# Minibinder substitutions against a Shewanella DUF2057 protein

The target, a DUF2057 domain-containing protein from Shewanella: MRTTLFSKILVGASFIISTMTISMTTTAATLKGTETLNVVSINGQAIKTIKPVQLPEGKVLVEVRYQDLFSYRADDNGTWIKSEPLFFILDVATQSDYQISTPELASEADAKRFINNPRIQLSVDGTTPQLLALQNNRQLMAGLLLSHAAK

The starting 68-residue minibinder: DDDEDADDEDEEFRFSWEQLIFLVELIDIIREVAHDGDVDEDIVDRLFDSFENNEDLITAVIIFLMRQ

Computed backbone of the complex, before any changes:
Amino acid sequence: MRTTLFSKILVGASFIISTMTISMTTTAATLKGTETLNVVSINGQAIKTIKPVQLPEGKVLVEVRYQDLFSYRADDNGTWIKSEPLFFILDVATQSDYQISTPELASEADAKRFINNPRIQLSVDGTTPQLLALQNNRQLMAGLLLSHAAK
Amino acid sequence: DDDEDADDEDEEFRFSWEQLIFLVELIDIIREVAHDGDVDEDIVDRLFDSFENNEDLITAVIIFLMRQ
């Protein structure tokens, strides 16, 4: 625990986790994914329940992952198409129900195209879905750094 | 206090120093971005390397910046 590498990791995680714990006890809304678009964490807190996921009010970091199995024959083990972890920031309103889904991805080629430029559908309270771009953690970090530098 | 007494208390002091080091590194990177007006891959790579590419720690920094 006193090595500089492991100490940096443990201290950083402890500091940030402590500040997020209070948010986990307050719910304002729900978020629902699909079988192929899984909600992995909320504000860095791993999701323990299947559905629906509880959200606090305000800015929330949502981590998702796409995965699907494409099999063309009964004796074919199939091909898993899986994304890296992907993120979006959601400004959560109280008493709102959020749904996310992918566009129709009927083939392996569709799925690979999606992963290369991932955009999902976000619906609020069953209204017409809007397109939402997903970012990996590097893209998200770059955007946040640029945003703070403009201040 | 000396090194022998510091074995148990050093753990808490090192946590505080590590947090300060993280903040200084983050501030330096933000200044560099403000000067350049851009974020290139080298800047993101340096930041991720500083955290040893620990995804949990990187996520925590993202949340910290999101909440600023």
């Amino acid at each position: 625990m006193r090595t500089t590498l492991f100490s940096k990791i443990l201290v950083g995680a402890s500091f940030i986790i402590s500040t997020m714990t209070i948010s986990m006890t307050t719910t304002a809304a729900t978020l629902k994914g699909t079988e192929t678009l899984n909600v992995v964490s909320i504000n860095g807190q791993a999701i323990k329940t299947i559905k629906p996921v509880q959200l606090p009010e305000g800015k929330v970091l949502v981590e998702v992952r796409y995965q699907d199995l494409f099999s063309y024959r009964a004796d074919d083990n199939g091909t898993w198409i899986k994304s890296e972890p992907l993120f979006f920031i959601l400004d959560v309103a109280t008493q709102s129900d959020y749904q996310i889904s992918t566009p129709e991805l009927a083939s392996e080629a569709d799925a690979k195209r999606f992963i290369n430029n991932p955009r999902i559908q976000l619906s609020v309270d069953g209204t017409t879905p809007q397109l939402l771009a997903l970012q990996n953690n590097r893209q998200l970090m770059a955007g946040l750094l640029l945003s703070h530098a403009a201040k | 206090d000396d090194d022998e007494d510091a074995d148990d208390e050093d753990e808490e002091f090192r946590f505080s120093w590590e947090q300060l080091i993280f903040l200084v590194e983050l501030i330096d990177i933000i200044r560099e971005v403000a000067h350049d007006g851009d974020v290139d891959e080298d800047i993101v790579d340096r930041l991720f390397d500083s955290f040893e590419n620990n995804e949990d720690l990187i996520t925590a920094v993202i949340i910290f910046l999101m909440r600023q």

The site centres on a mostly hydrophobic target helix running from Asn137 to Ala149, with a charged Arg138 near one end and strand residues Lys59, Val60, Leu61 and Ile89 alongside. All three binder helices touch this helix, and the third also reaches the strands. Every structure and binding effect here is computed, not measured.

Each candidate is built on and compared with the working design, the best one so far.

## F15Q and N54K

The predicted binding call for F15Q with N54K is a large loss. Neither Phe15 in binder helix 1 nor Asn54 in a binder loop has a steady target contact, and the candidate has no reliable pose, so contacts don't explain this.

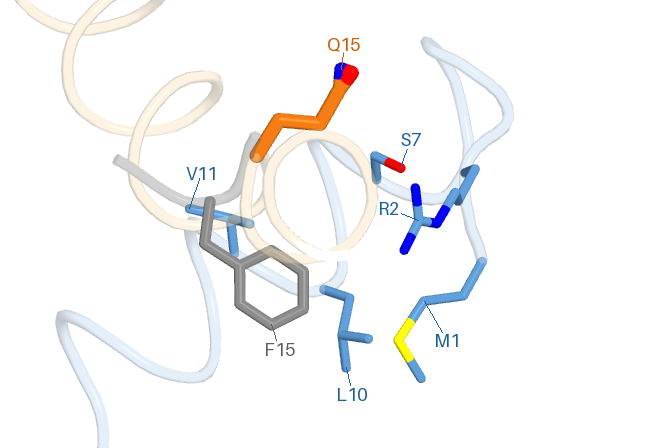
F15Q laid onto the earlier pose near target Leu10 and Val11, with the old side chain gray, the new one orange and target residues blue. Only one of the repeated predictions is pictured each time, with dashes for its possible hydrogen bonds; only those that persist from model to model count as bonds in the text.

## F48I and E52S

F48I and E52S loosen the binder's modelled grip. Phe48, in binder helix 2, lies against target Asn137, Arg138 and Met141. Isoleucine trades Asn137 for Ala142 and makes a backbone hydrogen bond to Arg138, which the new loop serine only grazes. The pose shifts, so a branched side chain may be a poor stand-in for the broad ring.

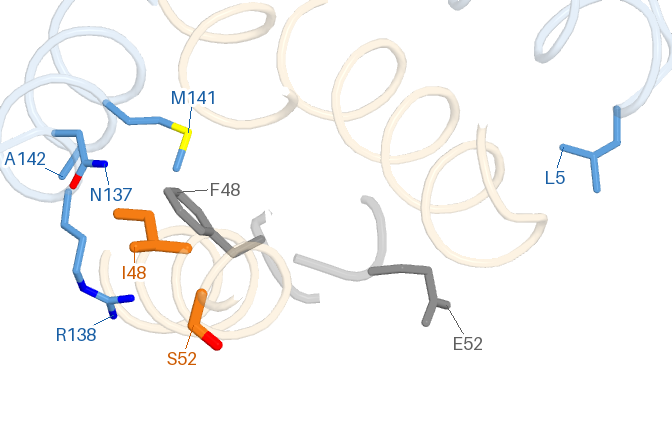
F48I and E52S with target Asn137, Arg138, Met141 and Ala142.

## V39M and A60L

Scoring V39M with A60L suggests poorer binding. The binder's loop residue Val39 sits on target Ala142 and Leu146; the longer methionine meets Leu145, Leu146 and Ala149 instead. In helix 3, leucine loses alanine's faint touch on target Ile16. Binder Val33 also comes off the target, hinting that extra bulk displaces existing packing.

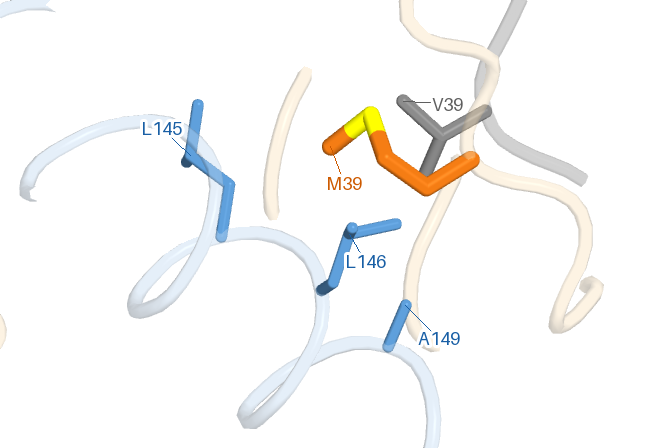
V39M with target Leu145, Leu146 and Ala149, the old binder laid onto the new pose.

## E25K and A34I

Predicted affinity after E25K and A34I, both in helix 1, turns out lower. Binder position 25 has no steady contact with either charge. Ala34 rests on target Ala149, and isoleucine loses that contact as the pose shifts. Perhaps this close approach needs a small side chain.

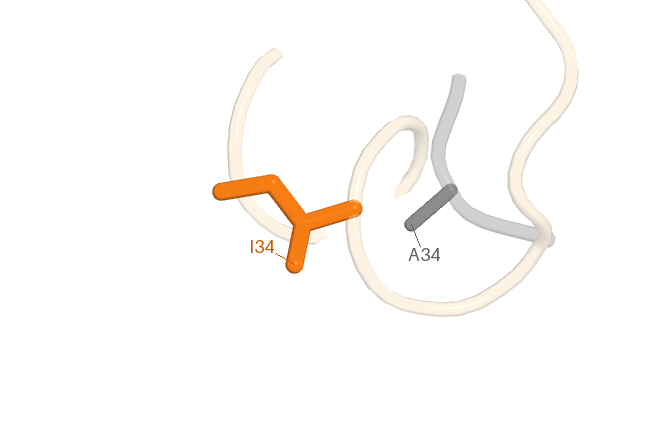
A34I, the old binder laid onto the new pose, with no target residue close enough to draw.

## V33I and M66I

The computed call for V33I with M66I is a loss. In binder helix 1, Ile33 keeps target Ala149 but swaps Leu146 for Leu145. In helix 3, Ile66 keeps target Lys59, Leu61 and Ile89 but swaps Val60 for Leu144. Flexible methionine may follow the strands better, though either substitution could be responsible.

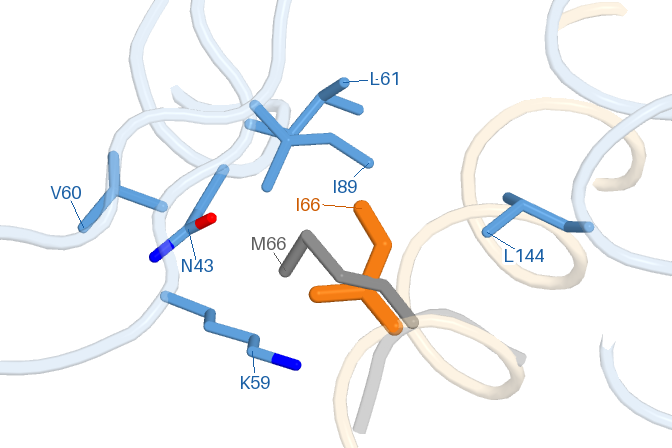
M66I with target Lys59, Val60, Leu61, Ile89 and Leu144.

## E55Q and L65R

With E55Q and L65R in helix 3, the predicted grip is much looser. Binder Glu55 has no steady contact, whereas Leu65 packs against target Leu144 and His148. No dependable pose emerges, plausibly because arginine brings a charge to a hydrophobic contact.

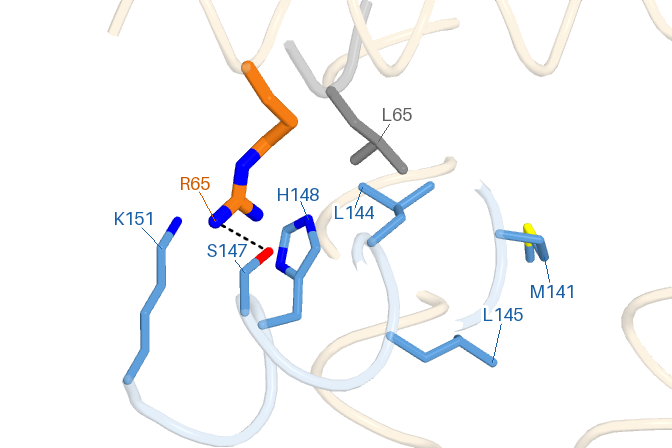
L65R near target Leu144, Leu145 and His148.

## R14A and F15D

Modelling R14A with F15D suggests better binding. Neither helix 1 position holds a steady target contact before or after, so contacts don't explain the gain, although the pose shifts. Both substitutions enter the working design.

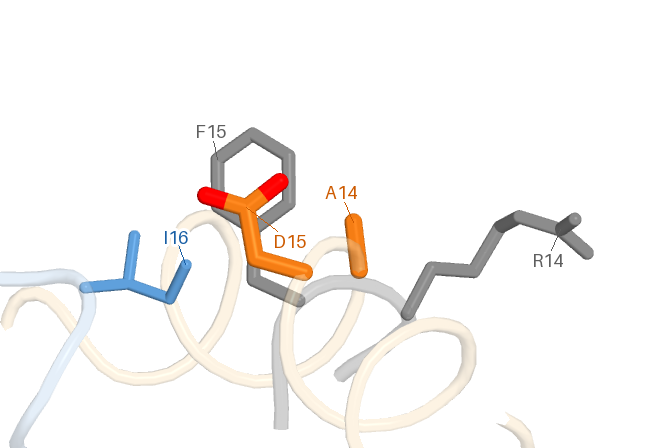
R14A and F15D near target Ile16, the old binder laid onto the new pose.

## L20D, G37I, F48M and T59H

Expected affinity after L20D, G37I, F48M and T59H is far lower. The binder adopts a different pose, with its loop residue Ile37 covering target Ala142, Leu145 and Leu146, where glycine only grazed Leu146. But Met48 keeps none of the ring's contacts, and binder positions 20 and 59 lose their faint ones. The new hydrophobic patch apparently cannot compensate.

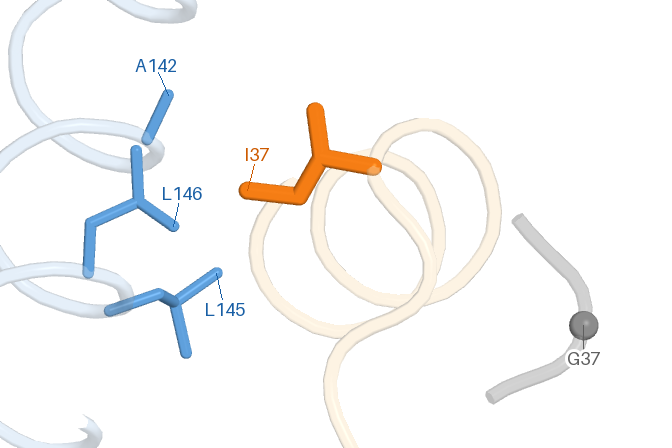
G37I with target Ala142, Leu145 and Leu146, the old binder laid onto the new pose.

## E41D and F48L

For E41D with F48L, both in helix 2, the prediction is a large loss. The shorter Asp41 gives up a light touch on target Arg138. Leu48 keeps Arg138 and Met141 but misses Asn137, and binder Ile29 and Ile30 lose their packing further along the target helix. Hydrophobicity alone seems insufficient at position 48.

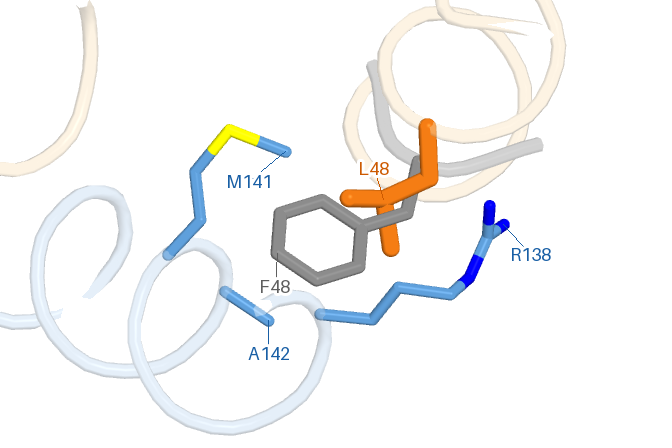
F48L with target Arg138, Met141 and Ala142, the old binder laid onto the new pose.

## E41D and F48D

E41D and F48D greatly loosen the computed grip. Binder Asp41 again has no steady contact. Asp48 forms a salt bridge with target Arg138 but leaves Asn137 and Met141, and helix 1 slips. The charge pair looks like a poor trade for the ring's packing.

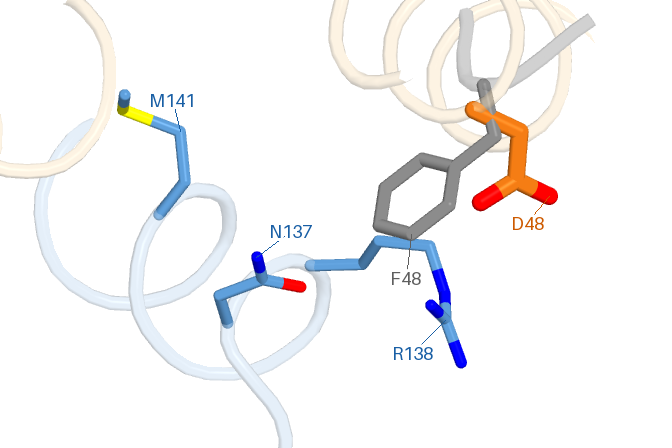
F48D with target Asn137, Arg138 and Met141.

## D38S and L65G

Scoring D38S with L65G points to poorer binding. The binder's loop position 38 just brushes target Leu146 either way. Gly65 retains the backbone hydrogen bond to target His148 but has no side chain to pack there or on Leu144. That lost packing, or glycine's tendency to destabilize helices, is the likely cost.

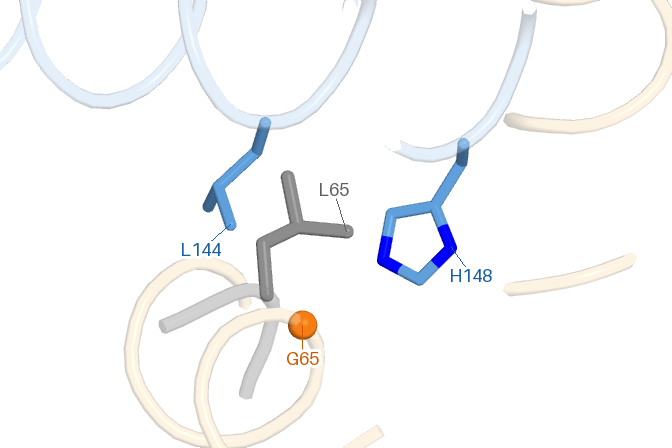
L65G with target Leu144 and His148, the old binder laid onto the new pose.

## V39G and I62A

Modelled affinity after V39G and I62A turns out far lower. Ile62, in binder helix 3, nestles among target Leu61, Asn137, Leu140, Met141 and Leu144, linking strand and helix. Shrinking it and Val39 strips hydrophobic surface from two parts of the interface, which probably explains why no convincing pose is found.

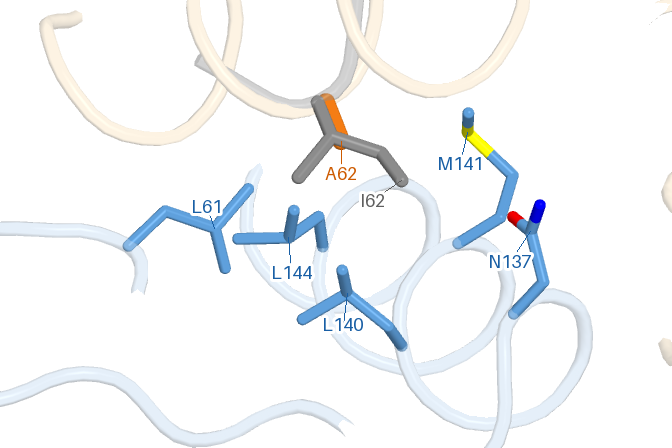
I62A near target Leu61, Asn137, Leu140, Met141 and Leu144.

## F22V and F48D

The predicted call for F22V with F48D is a large loss. Position 22 in binder helix 1 has no steady contact either way. Asp48 again pairs with target Arg138 while abandoning Asn137 and Met141. The same result with a different companion substitution strengthens the case against aspartate here.

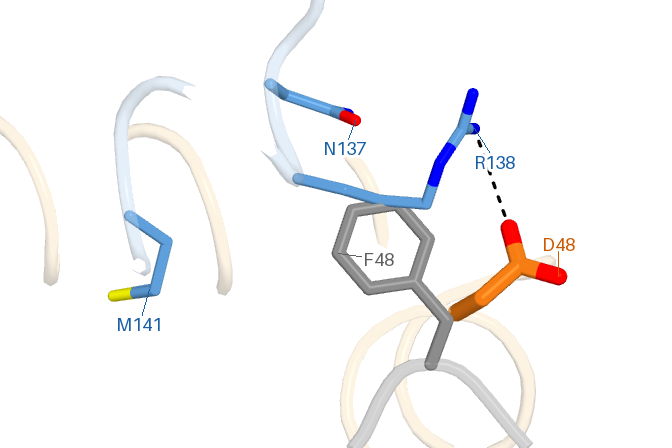
F48D beside target Asn137, Arg138 and Met141.

## L23I, A34I, D45N and I62A

L23I, A34I, D45N and I62A leave the expected grip much looser. Binder Ile23 only brushes target Ile16, and Ile34 again loses Ala149. In helix 2, neutral Asn45 reduces a salt bridge with target Arg138 to a hydrogen bond, while Ala62 reaches only Leu140. The underfilled pocket is a likely contributor, but it isn't tested alone.

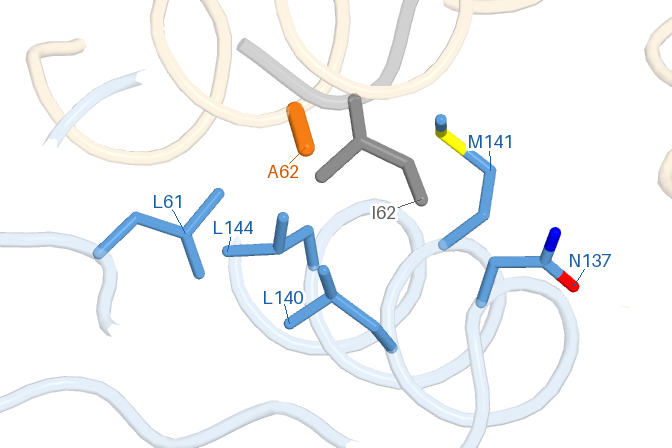
I62A with target Leu61, Asn137, Leu140, Met141 and Leu144.

## E9S, F13L, I21R and F64Y

Modelling E9S, F13L, I21R and F64Y suggests better binding. None of these positions, in the binder's opening loop and helices 1 and 3, steadily touches the target before or after. Binder Leu65 picks up target Leu145 but loses its hydrogen bond to His148, and Ile30 leaves Ala149, so contacts offer no clear explanation. All four join the working design.

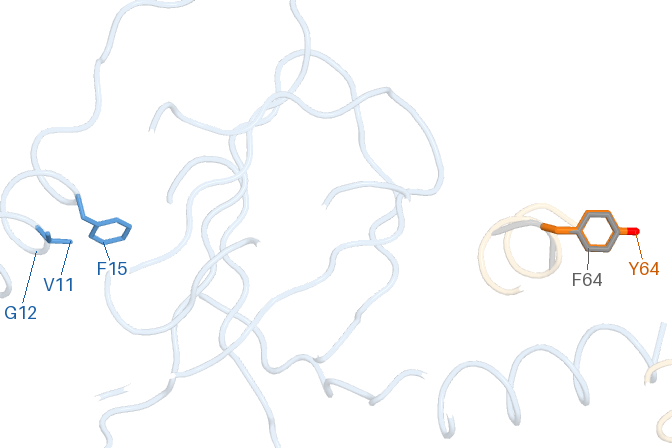
F64Y near target Val11, Gly12 and Phe15.

## F48I and I58L

Computed affinity after F48I and I58L is far lower. Leu58, in binder helix 3, packs on target Asn137 and Met141, which isoleucine only grazed. However, Ile48 again trades Asn137 for Ala142, and binder Ile29 and Ile30 lose packing as the pose shifts. The ring may help hold the whole binder in register.

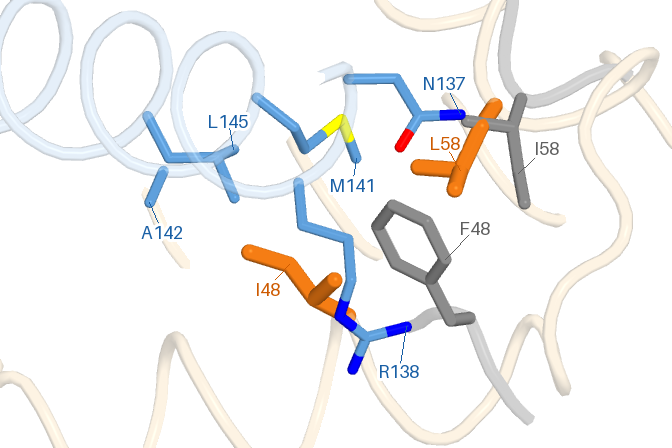
F48I and I58L with target Asn137, Arg138, Met141 and Ala142.

## V44I and I62L

The predicted call for V44I with I62L is a gain. In binder helix 2, Ile44 keeps valine's contacts with target Arg138 and Ala142, and with one more carbon also reaches Met141. Leu62 touches the same target residues as isoleucine. Fuller packing in an unchanged pose is a plausible reason, though neither substitution is isolated. Both are kept.

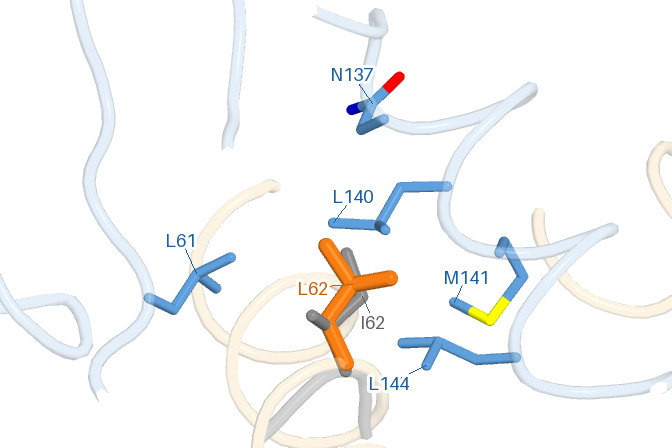
I62L with target Leu61, Asn137, Leu140, Met141 and Leu144, the old binder laid onto the new pose.

## The resulting design

The best design overall carries E9S, F13L, R14A, F15D, I21R, V44I, I62L and F64Y. It has a confidently modelled interface and is predicted to bind far better than the starting design.

Its sequence: DDDEDADDSDEELADSWEQLRFLVELIDIIREVAHDGDVDEDIIDRLFDSFENNEDLITAVLIYLMRQ

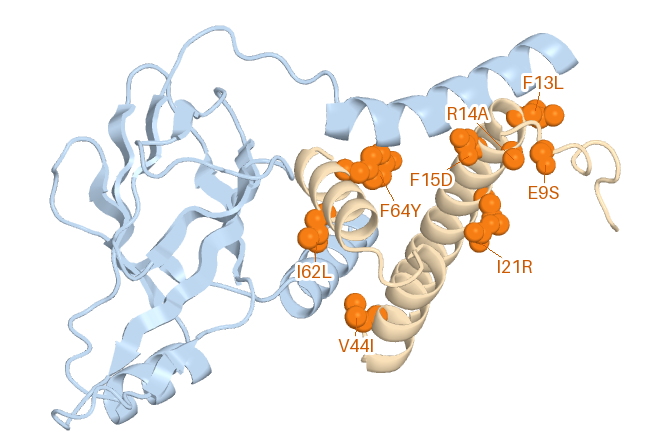
The whole final complex, with the target pale blue, the binder pale orange and side chains that differ from the start as orange spheres.

## What this target wants from a binder

The predictions favor well-fitted hydrophobic packing along the target helix. Binder position 62 suits leucine or isoleucine, filling the pocket between target Leu61, Leu140, Met141 and Leu144. Position 48 suits phenylalanine across target Asn137, Arg138 and Met141; every candidate replacing it fares worse. Binder Ile44, Leu47 and Val61 also surround target Met141, while Glu41 and Asp45 form salt bridges with Arg138.

Further along, the favored binder has Leu65 against target Leu144, Leu145 and His148, and Met66 on the strands. Its Ile29 and Ile30 meet target Leu145 and His148, and compact Val33, Ala34 and Val39 cover target Ala142, Leu146 and Ala149.

The predictions argue against shrinking binder position 62, putting arginine or glycine at 65, enlarging 33, 34 or 39, and trading the ring at 48 for a salt bridge. Positions without target contacts can matter too, in either direction. Since all substitutions come in groups, these single-position preferences remain inferences.